The binder covers a helical face of Bud site selection protein 6 from Mycena, where a strip of nonpolar side chains runs between arginines, lysines and glutamines. The binder is a 65-residue minibinder with two helices, the first lying along this strip. All structures and binding outcomes here are computed, not measured.

Target sequence: MVSGEHPRPRQFHRPCFLSTMSSKQPRPGDVPTAVRNLLESTKQLPDALRRWGYGEASESDVSDVYVAVGTDFNTMVQAFAVHRIDLSDLHSVPNDLRAVLEQCLAEDPTPQVLASFMPDLRAVLVRLLRGLQARQDAWQRAKAAMGSGGSPGGHDYR

Starting binder: MSIFRFILEEFFFELFYDRMAFLAEKLFAADSNGNSKKSRELFEKFEKEFYKEYEKFLEKYEKEQ

Here is the predicted structure of the unmutated complex.
């Protein structure tokens, strides 16, 4: 039955989307932008789930936000990887988010169901924040290597 | 399992996450190396204290039901 995965309806909108196409994608190694984008998309996720539980949003509204989070997470991992900063202890975050959301969305949308799953969702998001905090020192070292005129071996080009 | 309690919990978490996300963004800003230490200390302190205040608020609210 469900072989058509997500045929999206055609969006007939004004051309304001012209400016959205040229931005948002961080350049390789752009950790500041990648982190900002992820934090913004993850902030939307509890709100989307709450709206679902009160009948104000659909499962696909929640799924769309989750997809944005997953995209932003992968982009962030790639940005950190340019600087050789490993995030492997956070690798489970997208899967843990998905597991919570799938279990929650399998139930009826009620405030009681929300109350039973939202703490689990929040715990994953807090773990993400803690994992980013744990990379502060590595990021500061990477910035210092770029901004101080480079390696002690003689990059004076900057 | 109060709906109002859940709404309060959601409201507090939104404030918490928004503040913590702002601090995390500053940690990774291209230009804020010196502020990173202060932001890290604030991040850890705020997280610990915020959850304690949230739990106290929640207990007080439930008692006043």
């Amino acid at each position: 039955m469900v072989s058509g995965e997500h045929p999206r309806p055609r969006q007939f909108h004004r051309p304001c989307f012209l400016s959205t196409m040229s931005s948002k994608q961080p350049r390789p190694g752009d950790v500041p932008t990648a982190v900002r984008n992820l934090l913004e998309s993850t902030k939307q996720l509890p709100d989307a789930l709450r709206r679902w539980g009160y009948g104000e949003a659909s499962e696909s509204d929640v799924s769309d936000v989750y997809v944005a989070v997953g995209t932003d997470f992968n982009t962030m991992v790639q940005a950190f990887a340019v600087h050789r900063i490993d995030l492997s202890d956070l690798h489970s975050v997208p899967n843990d988010l998905r597991a919570v959301l799938e279990q929650c969305l399998a139930e009826d949308p009620t405030p009681q169901v929300l109350a039973s799953f939202m703490p689990d969702l929040r715990a994953v998001l807090v773990r993400l924040l803690r994992g980013l905090q744990a990379r502060q020192d590595a990021w500061q070292r990477a910035k210092a290597a770029m901004g101080s005129g480079g390696s002690p071996g003689g990059h004076d080009y900057r | 399992m109060s709906i109002f309690r859940f709404i309060l919990e959601e409201f507090f978490f939104e404030l918490f996450y928004d503040r913590m996300a702002f601090l995390a963004e500053k940690l990774f800003a291209a230009d804020s190396n010196g502020n990173s230490k202060k932001s890290r200390e604030l991040f850890e302190k705020f997280e610990k204290e915020f959850y304690k205040e949230y739990e106290k608020f929640l207990e007080k609210y439930e008692k006043e039901q």

Each mutant is built on and compared with the template, the best design so far. Mutations are always in the binder, and target residues are marked as such.

## Mutant 1: L27R/S36A

L27 rests against target Q133 and Q136, with a backbone hydrogen bond to Q140, and binder S36 touches target Q136 and Q140. Predicted binding is weaker. The model cannot place the mutant confidently, so the cause is uncertain, though arginine may be unwelcome on this already basic face.

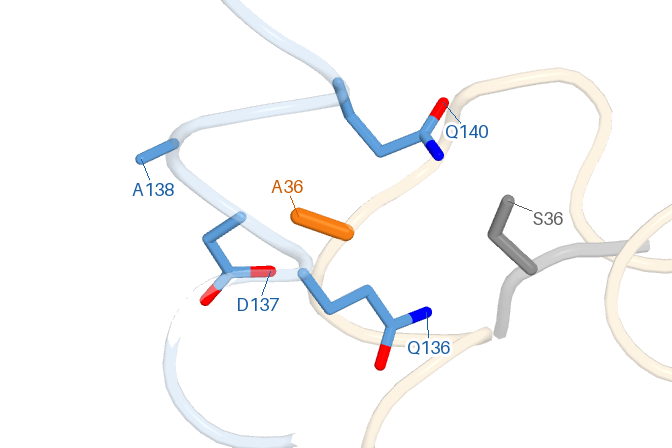
S36A overlaid on the template's pose, with the old side chain gray, the new one orange, and target Q136, D137 and Q140 blue. These views use one predicted model apiece and draw its polar contacts as dashes; only those that persist from model to model count as bonds in the text.

## Mutant 2: E10Q/E47D

E10 lies against target R50 and forms a salt bridge with R122, while binder E47 pairs with target R130. The mutant ranks about the same, and the template stays. Q10 hydrogen-bonds to target R122 and binder D47 keeps the salt bridge, so these conservative replacements probably do much the same work.

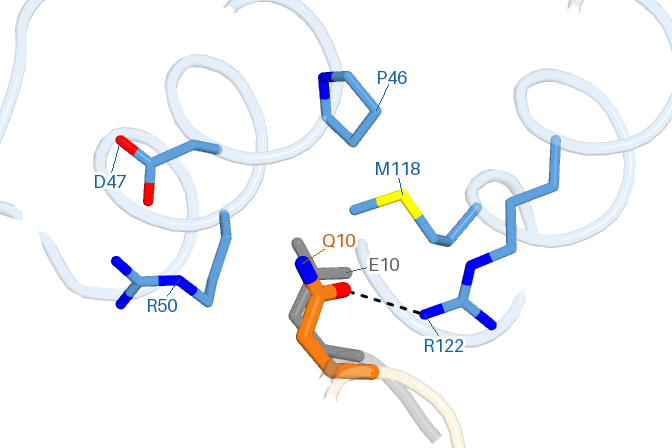
E10Q beside target R50, M118 and R122.

## Mutant 3: F6I/Y17I

F6 contacts target Y54, L114, A115 and M118. Binder Y17 hydrogen-bonds to target T42 and touches K43, L125 and L129. The modelled interaction gets stronger, and this mutant becomes the template.

I6 sits on target P111, Q112 and A115, and binder I17 keeps only target L125. Binder E10 now reaches target Y54 and L114, hydrogen-bonding to the tyrosine. Smaller side chains may let the helix settle better, though neither mutation can be credited alone.

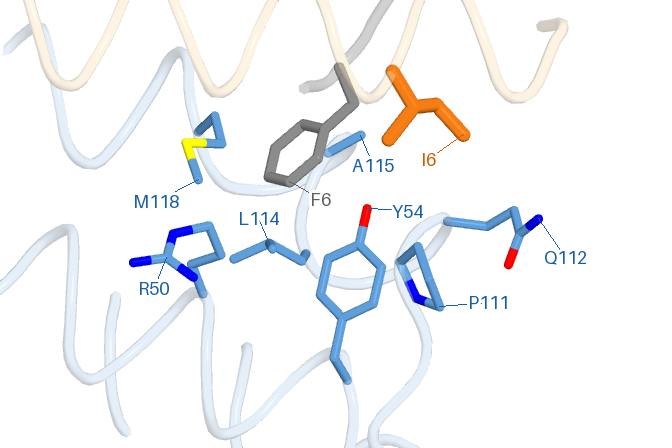
F6I among target Y54, P111, Q112, L114 and A115.

## Mutant 4: I6Y/E9Q

I6 touches target P111, Q112 and A115, whereas binder E9 has no steady partner. The mutant ranks far worse and has no reliable pose. An aromatic ring at position 6 may crowd a spot that suits isoleucine, and losing a negative charge may add to the cost.

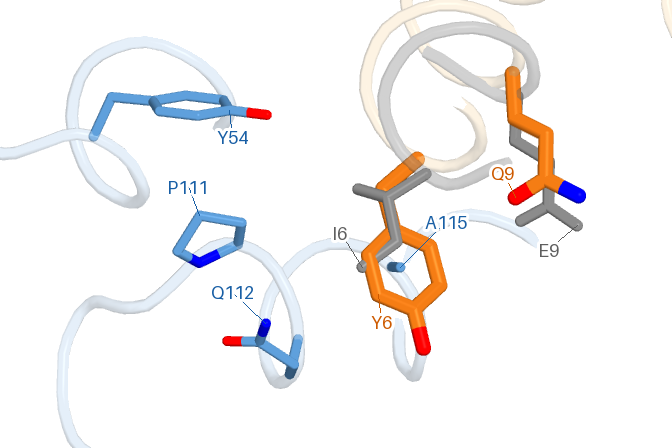
I6Y/E9Q with target Y54, P111, Q112 and A115.

## Mutant 5: I6Y/D18S

The same replacement of I6, beside target P111, now accompanies a change to binder D18, which forms a salt bridge with target K43. This is a poorer predicted binder, and its placement is uncertain. Two setbacks cast suspicion on Y6, but removing the acid at position 18 could also explain this one.

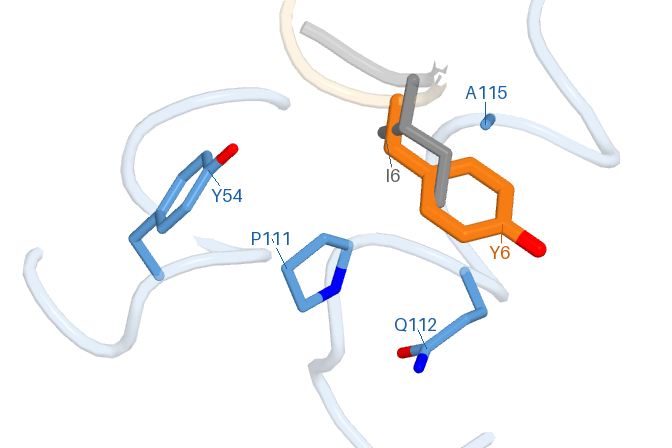
I6Y near target Y54, P111, Q112 and A115.

## Mutant 6: E25S/S36Y

E25 leans on target R36, close to the like-charged target E40. Binder S36 has a backbone hydrogen bond with target Q136. By the model, the mutant is far less likely to bind. No dependable structure emerges; serine may be too short to reach the arginine, or tyrosine too large for position 36.

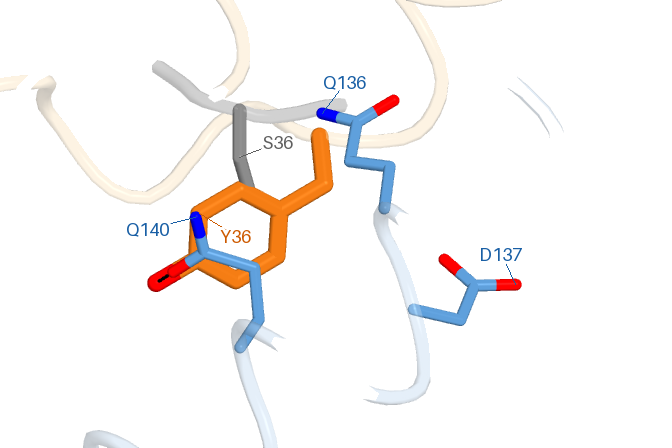
S36Y beside target Q136, D137 and Q140.

## Mutant 7: F13L/Y51F

F13 nestles among target P46, M118, L121 and R122, while binder Y51 makes no lasting contact. The pair ranks worse, without a trustworthy pose. Leucine plausibly fills the phenylalanine's site less fully, although an effect of the missing hydroxyl at position 51 cannot be excluded.

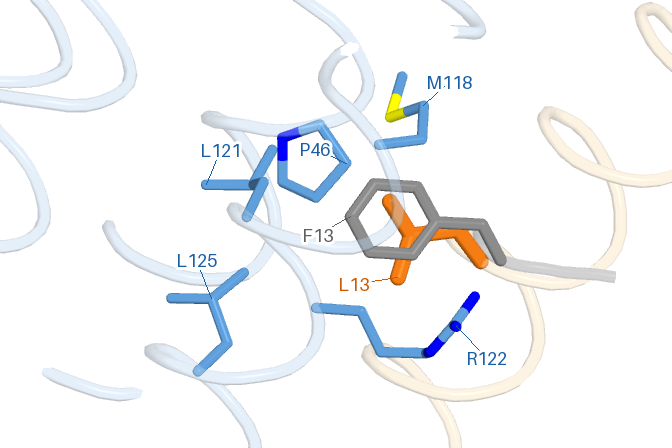
F13L among target P46, M118, L121 and R122.

## Mutant 8: I3L/F13L

I3 touches target P111, and binder F13 again starts in its site by target L121. Predicted binding weakens. L3 has no steady contact, and L13 retains target P46, M118 and R122 but loses L121. This fits the idea that leucine lacks the ring's reach.

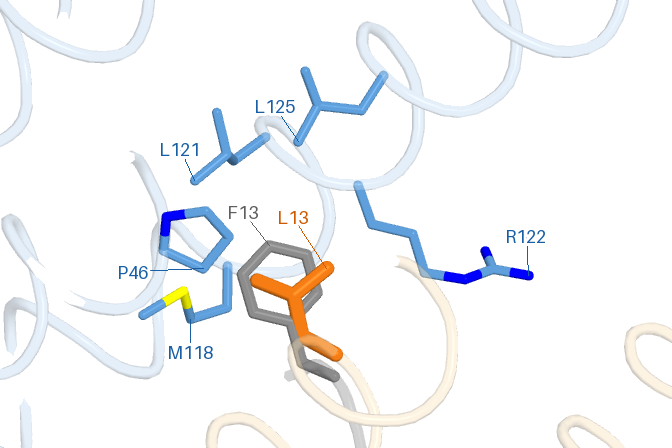
F13L with target M118, L121 and L125.

## Mutant 9: I6R/E10R

I6 sits by target P111, Q112 and A115. Binder E10 contacts target R50, Y54, L114 and M118. The modelled interaction becomes far weaker, and the binder finds no convincing placement. Two long cations probably suit this largely nonpolar patch poorly, especially with target R50 nearby.

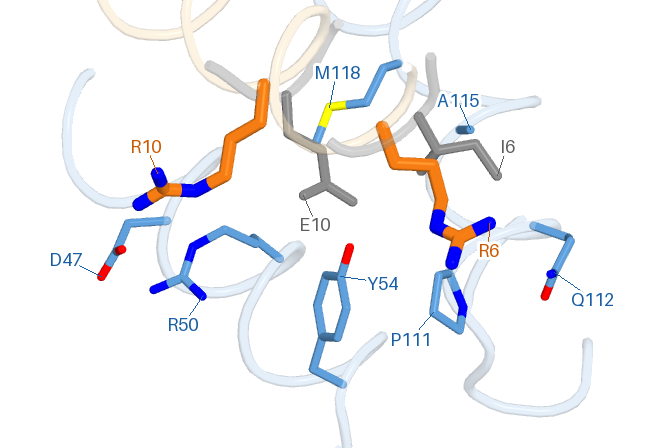
I6R/E10R with target R50, Y54, P111 and M118.

## Mutant 10: I17M/D18P

I17 touches target L125, and binder D18 pairs with target K43. The result is a much poorer predicted binder with no clear pose. Proline is the likelier culprit, since it removes the charge and cannot donate the backbone hydrogen bond needed in mid-helix, but methionine is not tested separately.

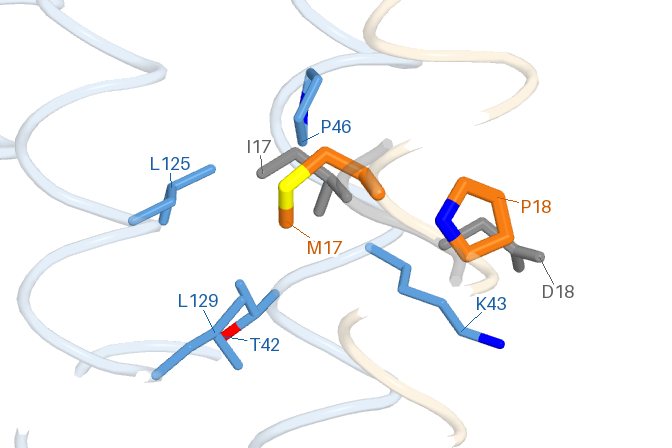
I17M/D18P beside target T42, K43 and L125.

## Mutant 11: E9K/E47R

E9 has no regular partner, while E47 forms a salt bridge with target R130. With both charges reversed, the mutant ranks worse. Its position on the target is unresolved, but repulsion from the target's arginines is a reasonable inference.

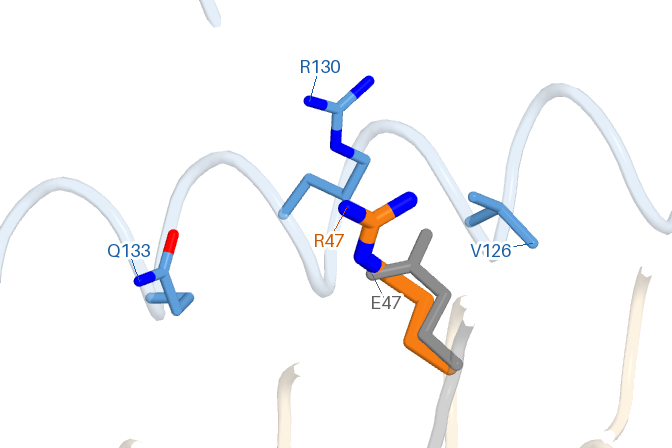
E47R near target V126, R130 and Q133.

## Mutant 12: F13L/E44Q

F13 occupies the site around target L121, and binder E44 hydrogen-bonds to target Q133. The model finds this mutant less likely to bind. L13 again misses target L121, and binder Q44 only grazes target Q133. F13L has now fared worse with three different companions, suggesting that the ring matters.

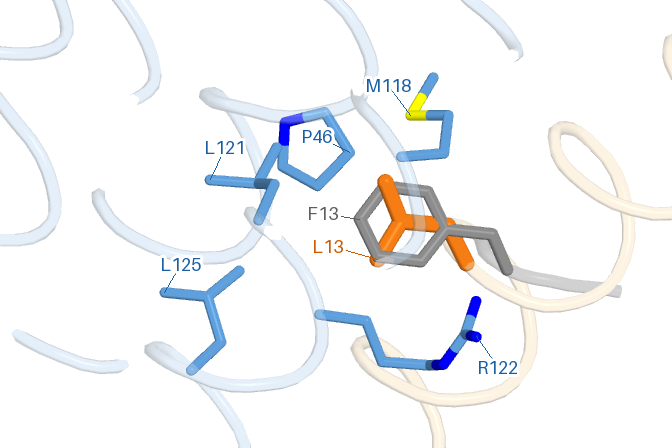
F13L beside target P46, L121 and R122.

## Mutant 13: A24L/A29E

A24 touches only target L39, and binder A29 just brushes target P32 and K143. Predicted binding is stronger, so both mutations enter the template.

L24 spans target L39, L129, L132 and Q133, whereas binder E29 has no steady contact. Binder S32 loses its hydrogen bonds to target Q140 and K143. Leucine probably outweighs that loss by filling nonpolar space that alanine leaves open, though the added negative charge may also help.

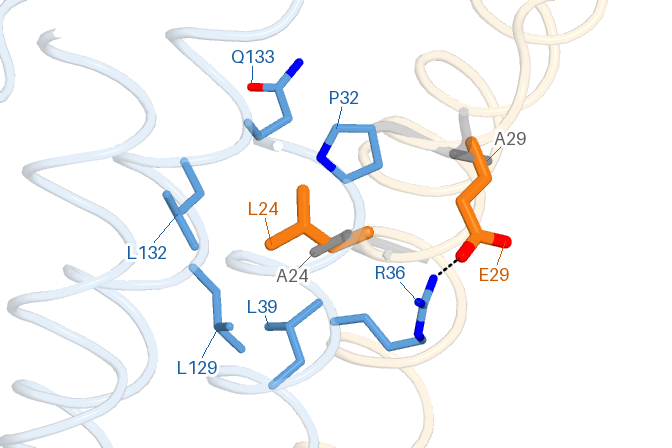
A24L/A29E with target P32, L39, L129 and L132.

## Mutant 14: D18E/M20I

D18 holds its salt bridge with target K43, and binder M20 lies on target L129. The mutant ranks far worse. E18 loses the bridge and scarcely meets the lysine, while I20 still touches target L129. The longer acid may misplace its charge, but these modest contact changes do not fully explain so large a drop.

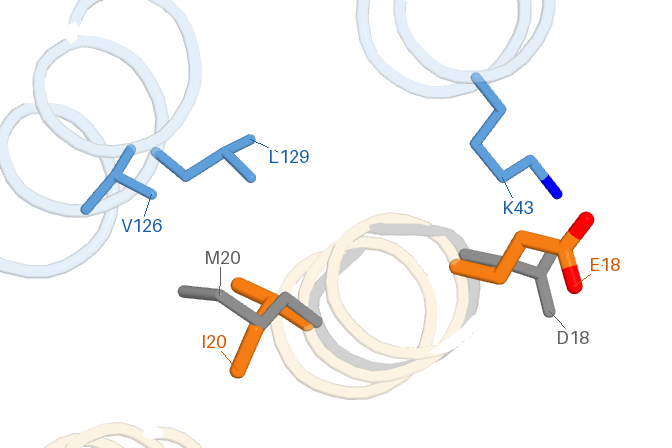
D18E/M20I with target K43, V126 and L129.

## Mutant 15: E10Q/A30T

E10 contacts target R50 and L114 and hydrogen-bonds to Y54. Binder A30, in the loop, has no steady partner. Predicted binding is essentially unchanged, and the template is kept. Q10 rests on target R50 and M118, and binder T30 skims target Q140 and K143. Neither the charge at position 10 nor its hydrogen bond appears essential.

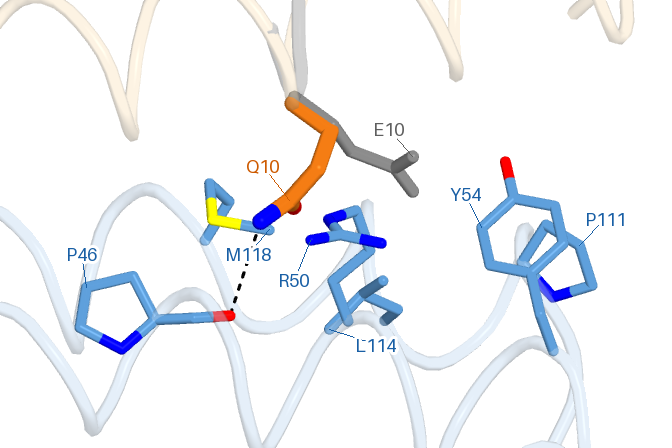
E10Q among target R50, Y54, L114 and M118.

## Mutant 16: A21G/L27H

A21 fits against target L39 and K43, and binder L27 against target Q136. The modelled interaction gets much weaker. G21 has almost no contact, although H27 touches target Q140 and hydrogen-bonds to the backbone of Q136. Glycine may both leave a gap and loosen the helix, but histidine could share the blame, as the other mutant lacking L27 also ranks worse.

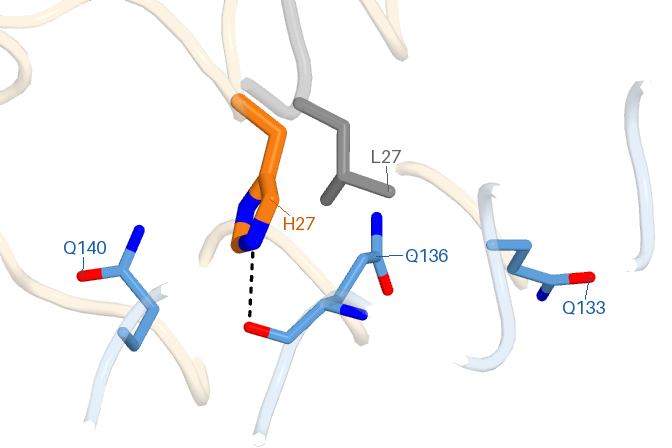
L27H beside target Q133, Q136 and Q140.

## Mutant 17: E10I/R40N

E10 lies against target R50, Y54 and L114. Binder R40 hydrogen-bonds to target Q136 and forms a salt bridge with D137. This is a far better predicted binder, and it becomes the template.

I10 contacts target R50, Y54, P111, L114 and M118, while binder N40 hydrogen-bonds to target Q133. Isoleucine probably suits this mostly nonpolar patch better than glutamate or glutamine, whose polar ends are costly to bury. Removing an arginine near a basic surface may also contribute, and the two effects are not separated.

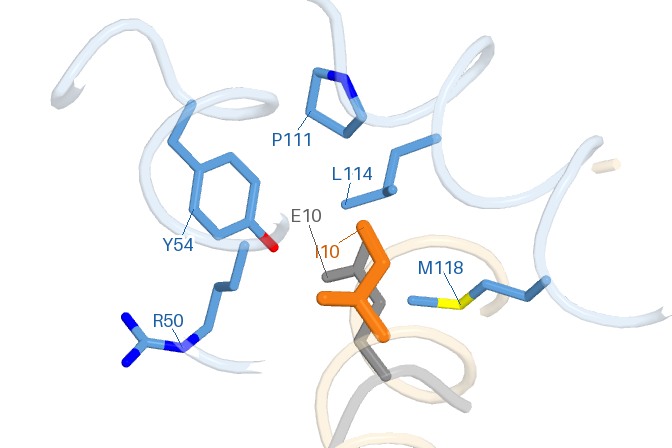
E10I among target R50, Y54, P111, L114 and M118.

## The final design

The best design is mutant 17, which carries F6I/E10I/Y17I/A24L/A29E/R40N and ranks far better than the start.

Final binder: MSIFRIILEIFFFELFIDRMAFLLEKLFEADSNGNSKKSNELFEKFEKEFYKEYEKFLEKYEKEQ

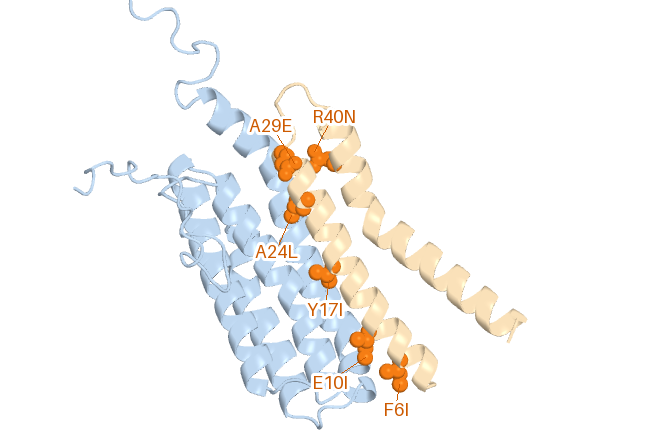
The final complex, with the target pale blue, the binder pale orange, and side chains that differ from the start as orange spheres.

## What this target wants

The predictions favor a nonpolar face along the binder's first helix. That means isoleucines at 6 and 10 for the patch around target P111, isoleucine at 17 against target L125, and leucine at 24 among target L39, L129 and L132. Binder F13 reaches target L121, and binder A21 fits against target L39. Binder F28, never varied, sits among target V31, V35, F80 and W139.

Around this core, the favored design has acids facing bases: binder D18 with target K43, binder E14 with target R50, and binder E44 and E47 with target R130. Binder N40 adds hydrogen bonding to target Q133.

Because the mutations come in pairs, single-position preferences remain inferences. With that caution, the predictions argue against added positive charge, tyrosine at 6, leucine at 13, replacing D18 or L27, and proline or glycine within the contact helix.